# Fitting a nanobody to the loops of copper resistance protein C

A protein surface made mostly of loops poses an awkward chemical problem. Charged side chains sit beside small hydrophobic patches and exposed backbone, and a binder must cover the greasy parts while giving partners to any polar groups it takes away from water. The site in this study, on copper resistance protein C from Enterobacteriaceae, was such a surface.

Target sequence: MVFGARQLTFLAVIASFTPSTVFAHAHLVSQTPAADVTVTPAPSKLTLSFSEGVEPGFSGVTLNGPQQQKPATGKVQLAAGNAKTLIVPLETVLTAGDWRVDWHVVSVDGHKTHGSYRFHVK

Starting nanobody: QVQLVESGGGLVQPGGSLRLSCAASGIISKHYSSGWYRQAPGKQRELVARSLSGGITMYADSVKGRFTISRDNDKSTVYLQMNSLKPEDTAVYYCNIIEYFGGYEEYEQSWGQGTQVTVSS

This is the structural model for those sequences.
């Protein structure tokens, strides 16, 4: 077999690029503070990382805290050099208790997704 | 590097119309979004409208039904048609483009110098 297994292996290696899936829907991949953790001190920003690029202009979060608190956040922005990560500055000190982050994002191709997670401030 | 030049601002009476243009040069990515922001004196810059690469347009609530964003990809130009103008629309209007690279791992954001819109009787 003069020609074959290496040629087939070469084709398989070249075809190892990710499938051409439609990147229509951004999914939350990670966040800081992480879901269901207890943190001290209270965070000064939230970081939300997504499965694809997001448009910051129509993306954002709502914070829901103890005693029905809903403090405003600072302006949502992309992390430096990363179009999949949103930075949400917090302009108030979050009080001790359970916090729910309700997020909504627009992916770079215009699809809207939403979700939520929680963390605890000690 | 993308360069953005806004034009079409000016003085107009309440109820009037203006069409802003943003001529872009140096766009190299197929994946970019474009839009308009405005800043009144002593106020924070606020989002007005965006045009996404898939042709989807999005508007701030304060301008829905009065403003229309569009673009001409052949001329690399973004437009903002502003109808039924109100004194509260008085601001410097800035064009913005976000180019996406590397499977959305990287981006470049560019701003124009702004064009003044004044709505006054």
């Amino acid at each position: 077999m003069v020609f074959g297994a290496r040629q087939l292996t070469f084709l398989a290696v070249i075809a190892s690029f990710t499938p051409s899936t439609v990147f229509a829907h951004a999914h939350l991949v990670s966040q800081t503070p992480a879901a269901d953790v207890t943190v001290t001190p209270a965070p000064s920003k939230l970081t939300l990382s997504f499965s694809e690029g997001v448009e910051p202009g129509f993306s954002g979060v709502t914070l829901n805290g103890p005693q029905q608190q809903k403090p405003a956040t600072g302006k949502v922005q992309l992390a430096a050099g990363n179009a999949k990560t949103l930075i949400v500055p917090l302009e108030t000190v979050l009080t001790a208790g359970d916090w729910r982050v309700d997020w909504h994002v627009v992916s770079v191709d215009g699809h809207k997704t939403h979700g939520s997670y929680r963390f605890h401030v000690k | 590097q993308v360069q953005l030049v806004e034009s079409g601002g000016g003085l107009v009476q309440p109820g009037g119309s203006l069409r802003l243009s943003c001529a872009a040069s140096g766009i190299i990515s197929k994946h970019y979004s474009s839009g308009w922001y405005r800043q009144a004196p002593g106020k924070q810059r606020e989002l007005v409208a965006r045009s996404l690469s898939g042709g989807i347009t999005m508007y701030a609530d304060s301008v829905k039904g009065r403003f229309t964003i569009s673009r001409d990809n052949d001329k690399s130009t973004v437009y903002l048609q502003m109808n039924s103008l109100k004194p509260e629309d008085t601001a410097v209007y800035y064009c913005n483009i976000i180019e996406y690279f590397g499977g959305y791992e990287e981006y470049e954001q560019s701003w124009g110098q702004g064009t003044q819109v004044t709505v006054s009787s």

In each round, a script made a change to the best design so far, the incumbent. All structures and outcomes were computed rather than measured, with binding predicted from a model's score for the interface. Residues are numbered sequentially along each chain, not by an antibody scheme, and CDR1, CDR2 and CDR3 are the nanobody's binding loops.

## Round 1: K to R at position 30

Changing K to R at position 30 left predicted binding essentially unchanged, and the starting design remained the incumbent. This CDR1 position made no lasting contact with the target with either residue, so exchanging one positive side chain for another probably had little to affect.

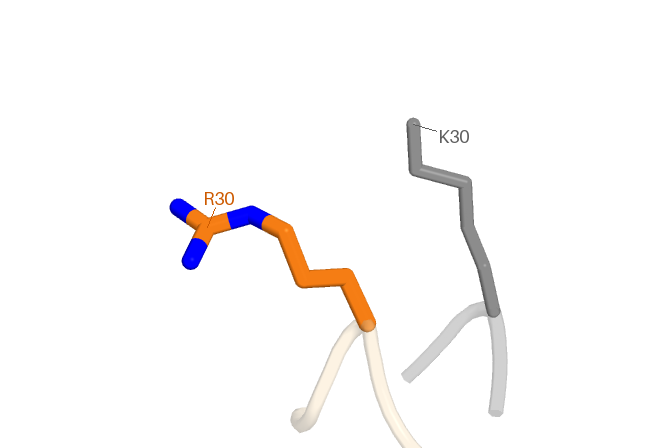
K to R at position 30, with the old side chain gray and the new one orange; target residues, blue in these close-ups, are here too distant to be drawn. These views use one predicted model apiece and draw its polar contacts as dashes; some don't hold up in repeat predictions, and the text doesn't count them.

## Round 2: Y to M at position 59

The change from Y to M at position 59 scored about level with the incumbent and was not kept. In CDR2, the tyrosine only grazed the target's F58, and methionine did the same. The aromatic ring apparently offered no special advantage at this fringe of the interface.

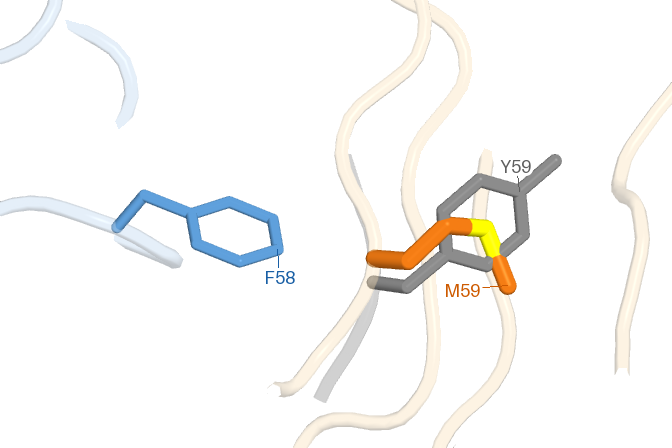
Y to M at position 59, with the target's F58.

## Round 3: G to K at position 54

With G changed to K at position 54, the nanobody was predicted to bind more tightly, and it became the incumbent. The CDR2 glycine had made no consistent contact, whereas lysine reached across to rest against the target's D109. A positive side chain is a natural neighbor for aspartate, but no salt bridge was modelled here. The gain may have come from added contact and a looser attraction between the charges.

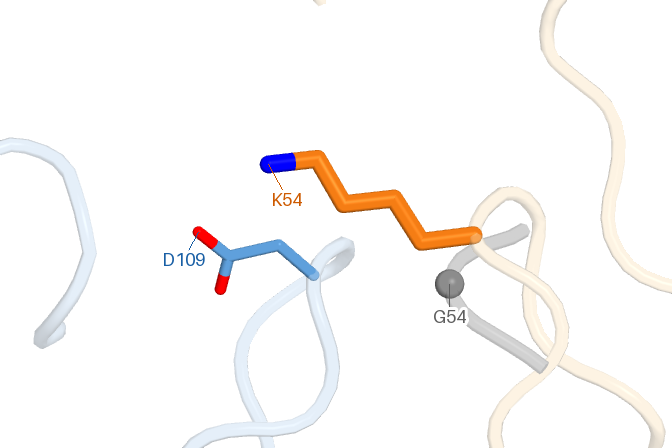
G to K at position 54, with the target's D109.

## Round 4: S to D at position 33

Changing S to D at position 33 gave a design that was far inferior by the score, and it was discarded. The CDR1 serine had formed a hydrogen bond with the target's E55. With aspartate, the nanobody could not be placed reliably, so its new contacts were unknown. The likely trouble was that a hydrogen bond donor had become a negative charge facing another negative charge.

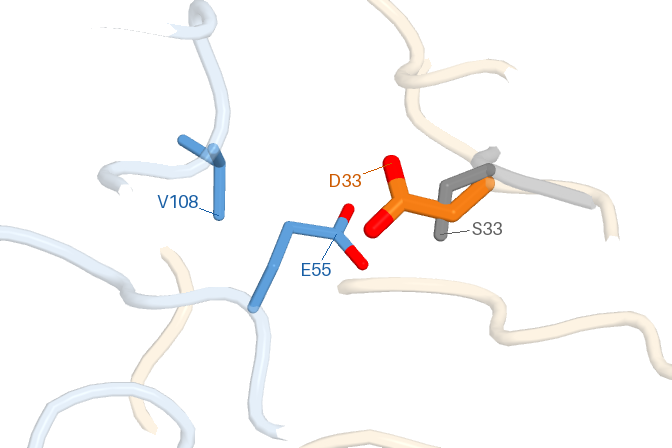
S to D at position 33, laid onto the earlier design's pose, with the target's E55 and V108.

## Round 5: E to T at position 105

Going from E to T at position 105 made no clear difference to predicted binding, so the glutamate stayed. This CDR3 residue had lain against the target's K84 and formed a salt bridge with it, while its backbone was hydrogen bonded to that of the target's A83. Threonine merely brushed the target loop from G81 to K84. The contacts did not explain why that loss cost so little, though salt bridges exposed to water often contribute less than their appearance suggests.

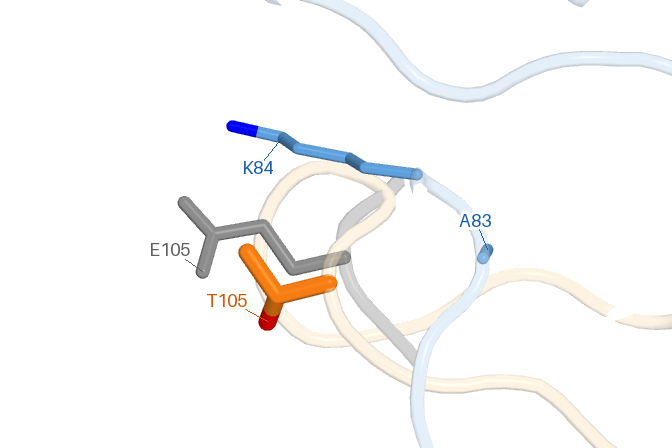
E to T at position 105, with the target's A83 and K84.

## Round 6: Y to V at position 107

After a change from Y to V at position 107, the nanobody was predicted to bind more weakly, and the incumbent stood. The CDR3 tyrosine had stretched along the target's L78, A79, G81, N82 and A83, hydrogen bonding to the backbone of L78 and A79. Valine kept most of those neighbors but lost the hydrogen bonds and the packing against A79. A short hydrocarbon side chain apparently could not replace tyrosine's reach and polar tip.

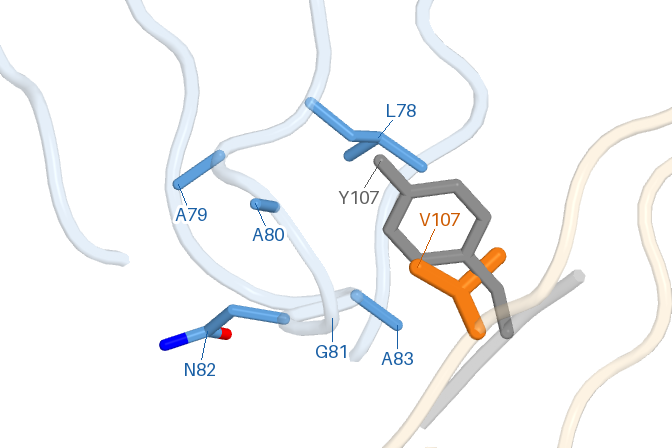
Y to V at position 107, with the target loop from L78 to A83.

## Round 7: Y to N at position 104

The change from Y to N at position 104 was superior by the score and was carried forward. At this CDR3 position both residues sat against the target's V108, so the contacts offered no clear explanation. One possibility is that a smaller, more polar side chain kept the contact while being easier to accommodate.

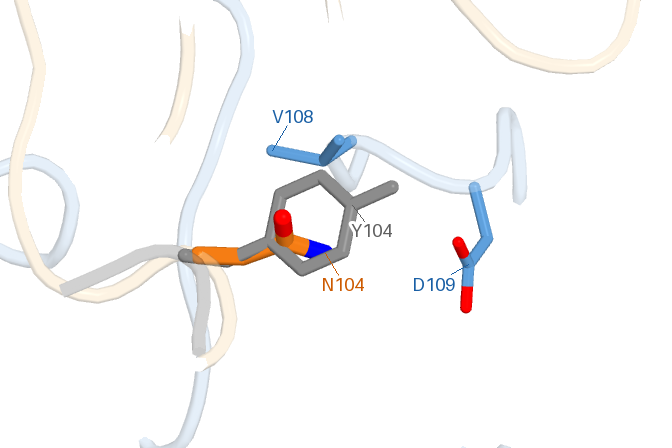
Y to N at position 104, with the target's V108 and D109.

## Round 8: S to I at position 53

Changing S to I at position 53 produced a new incumbent, predicted to bind more tightly. The CDR2 serine had hardly reached the target's V108, while isoleucine settled against it. Bringing two branched hydrocarbon side chains together shields both from water, which plausibly accounted for the gain.

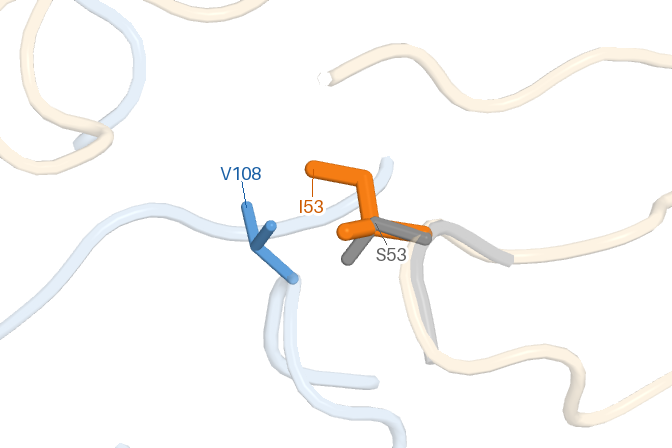
S to I at position 53, with the target's V108.

## Round 9: F to Y at position 101

The score was about the same after changing F to Y at position 101, and phenylalanine was retained. Although this position lay in CDR3, neither ring engaged the target steadily, so the added hydroxyl had no evident partner there.

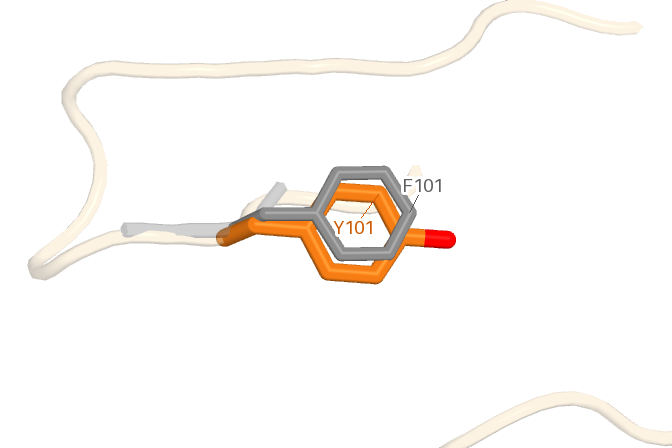
F to Y at position 101, with no target residue near enough to be drawn.

## Round 10: R to K at position 50

With R changed to K at position 50, the design was predicted to bind far more weakly and was dropped. Like the CDR2 arginine, lysine formed a salt bridge with the target's E55 and leaned on its F58. The differences appeared elsewhere. The binder's I56 and I98 lost contact with the target's G110 and P56, respectively, and its Y100 lost a hydrogen bond to the backbone of the target's V54.

A new salt bridge between the binder's K54 and the target's D109 did not compensate. Arginine's broad, flat charged group may have held the surrounding interface in an arrangement that lysine could not maintain.

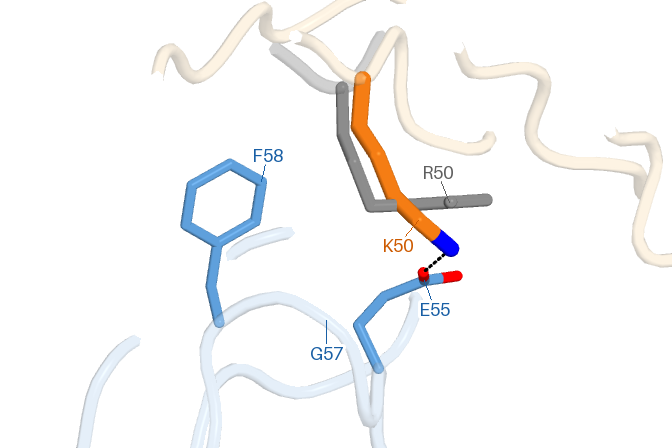
R to K at position 50, with the target's E55, G57 and F58.

## Round 11: E to R at position 108

Changing E to R at position 108 of the nanobody left predicted binding much as it was, and the change was not adopted. Neither residue at this CDR3 position held a contact with the target, which probably explains why even a charge reversal was tolerated.

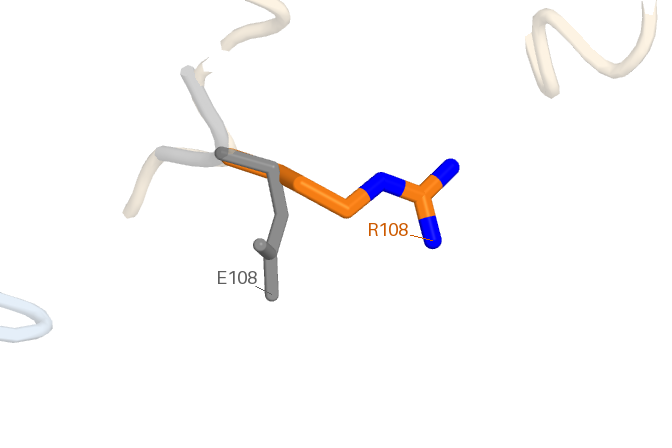
E to R at position 108 of the binder, with no target residue close enough to be shown.

## Round 12: I to S at position 56

The change from I to S at position 56 roughly tied with the incumbent by the score, so isoleucine stayed. It had rested on the target's G110 from CDR2, whereas serine only skimmed that residue. Glycine has no side chain to bury, so the original contact may have been worth little.

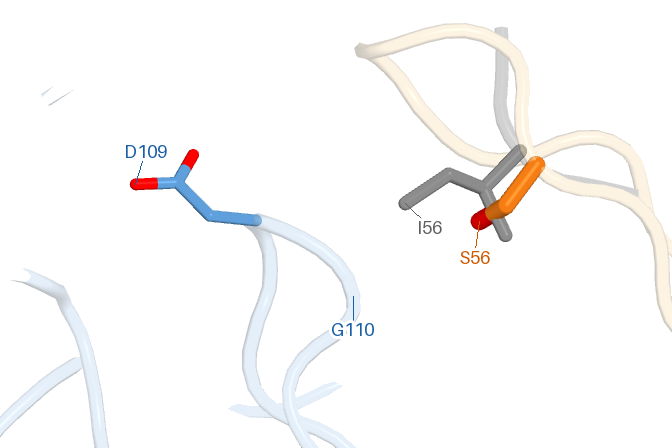
I to S at position 56, with the target's D109 and G110.

## Round 13: N to L at position 104

Changing N to L at position 104 was inferior by the score, and asparagine kept its place. Leucine still lay against the target's V108. Elsewhere, the binder's Y100 lost its hydrogen bond to the backbone of the target's V54, while the binder's K54 gained a salt bridge to the target's D109, an exchange also seen in round 10.

Asparagine had now outscored both tyrosine and leucine. This suggested that a compact polar residue suited the position, perhaps by helping CDR3 hold its shape.

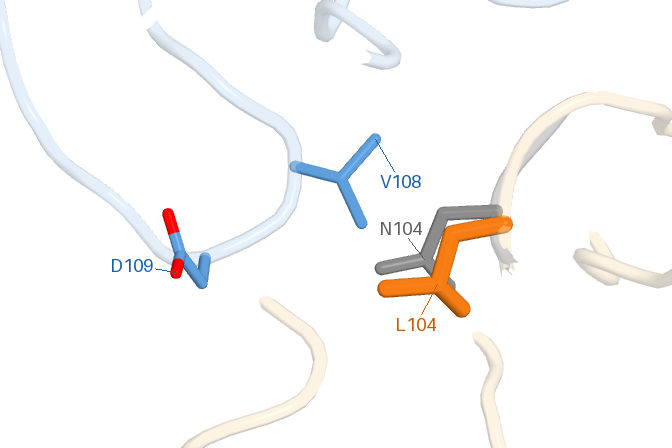
N to L at position 104, with the target's V108 and D109.

## Round 14: Y to P at position 107

A change from Y to P at position 107 led to much weaker predicted binding and was rejected. Tyrosine had covered much of the target loop from L78 to A83 and bonded to its backbone, but the proline variant gave no trustworthy model of the complex. Like valine, proline lacks the aromatic ring and hydroxyl. It also restricts the backbone, which may have distorted CDR3 and made the loss larger.

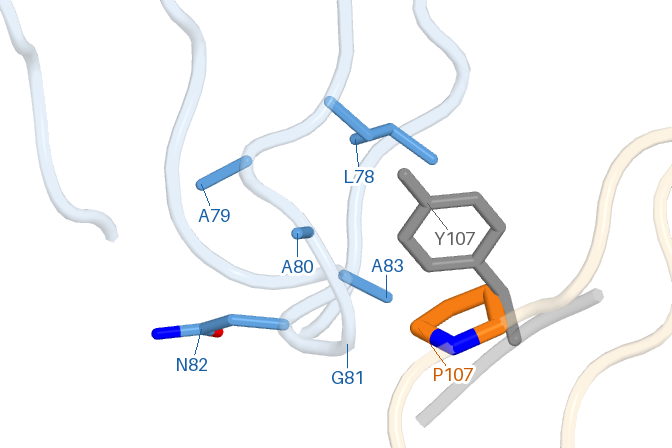
Y to P at position 107, laid onto the earlier design's pose, with the target loop from L78 to A83.

## Round 15: Y to V at position 100

Changing Y to V at position 100 was far inferior by the score, and the incumbent was retained. This CDR3 tyrosine had hydrogen bonded to the target's E55 and the backbone of V54, while nestling against E55, A83 and V108. The valine variant's placement was too uncertain to interpret. Valine was probably too short to span those separate loops, and its side chain could not form hydrogen bonds.

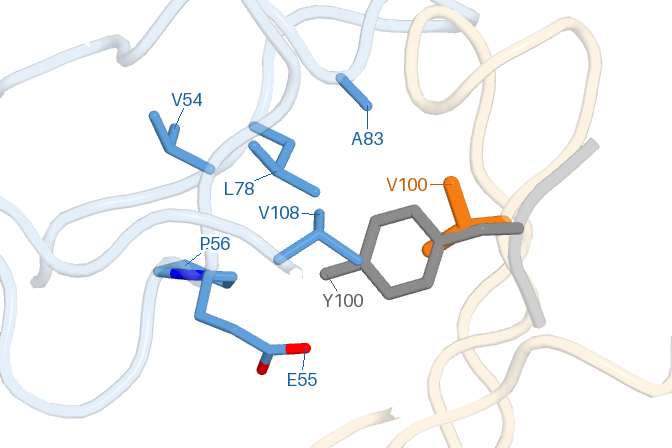
Y to V at position 100, laid onto the earlier design's pose, with the target's V54, E55, P56, L78, A83 and V108.

## The resulting design

The best design overall combined G to K at position 54, Y to N at position 104 and S to I at position 53. It was predicted to bind far more tightly than the starting nanobody, and its interface was modelled with confidence.

Final sequence: QVQLVESGGGLVQPGGSLRLSCAASGIISKHYSSGWYRQAPGKQRELVARSLIKGITMYADSVKGRFTISRDNDKSTVYLQMNSLKPEDTAVYYCNIIEYFGGNEEYEQSWGQGTQVTVSS

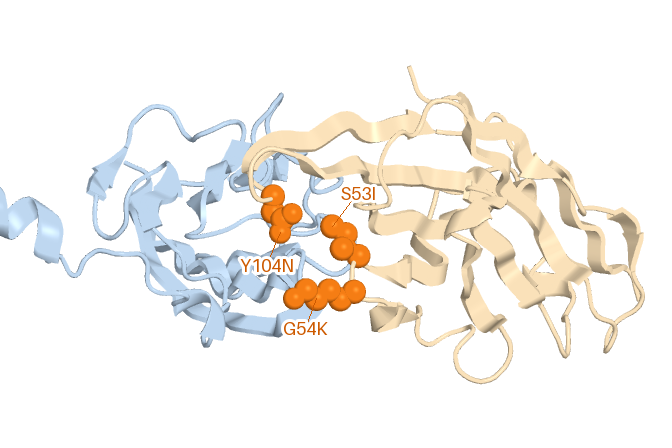
The whole final complex, with the target pale blue, the binder pale orange and the side chains that differ from the start as orange spheres.

## What this target wants from a binder

The predictions favored surrounding the target's E55 with hydrogen bond donors and a positive charge, supplied by the binder's S33, R50 and Y100. They also favored tyrosine at binder position 107, where it could both cover a target loop and bond to its backbone. The binder's L47, M58 and I98 added hydrophobic contact around the target's P56, F58 and V106, although their importance was not tested.

The predicted gains came around the target's V108 and D109, where the binder did best with a hydrophobic isoleucine at 53, a long, positive lysine at 54 and a compact, polar asparagine at 104. Binder positions 30, 56, 59, 101, 105 and 108 each tolerated the one replacement tried.

The predictions argued against an acid at binder position 33, short nonpolar replacements for Y100 or Y107, and leucine or tyrosine at 104. They also disfavored lysine at 50, where keeping the charge and the salt bridge was not enough to stand in for arginine.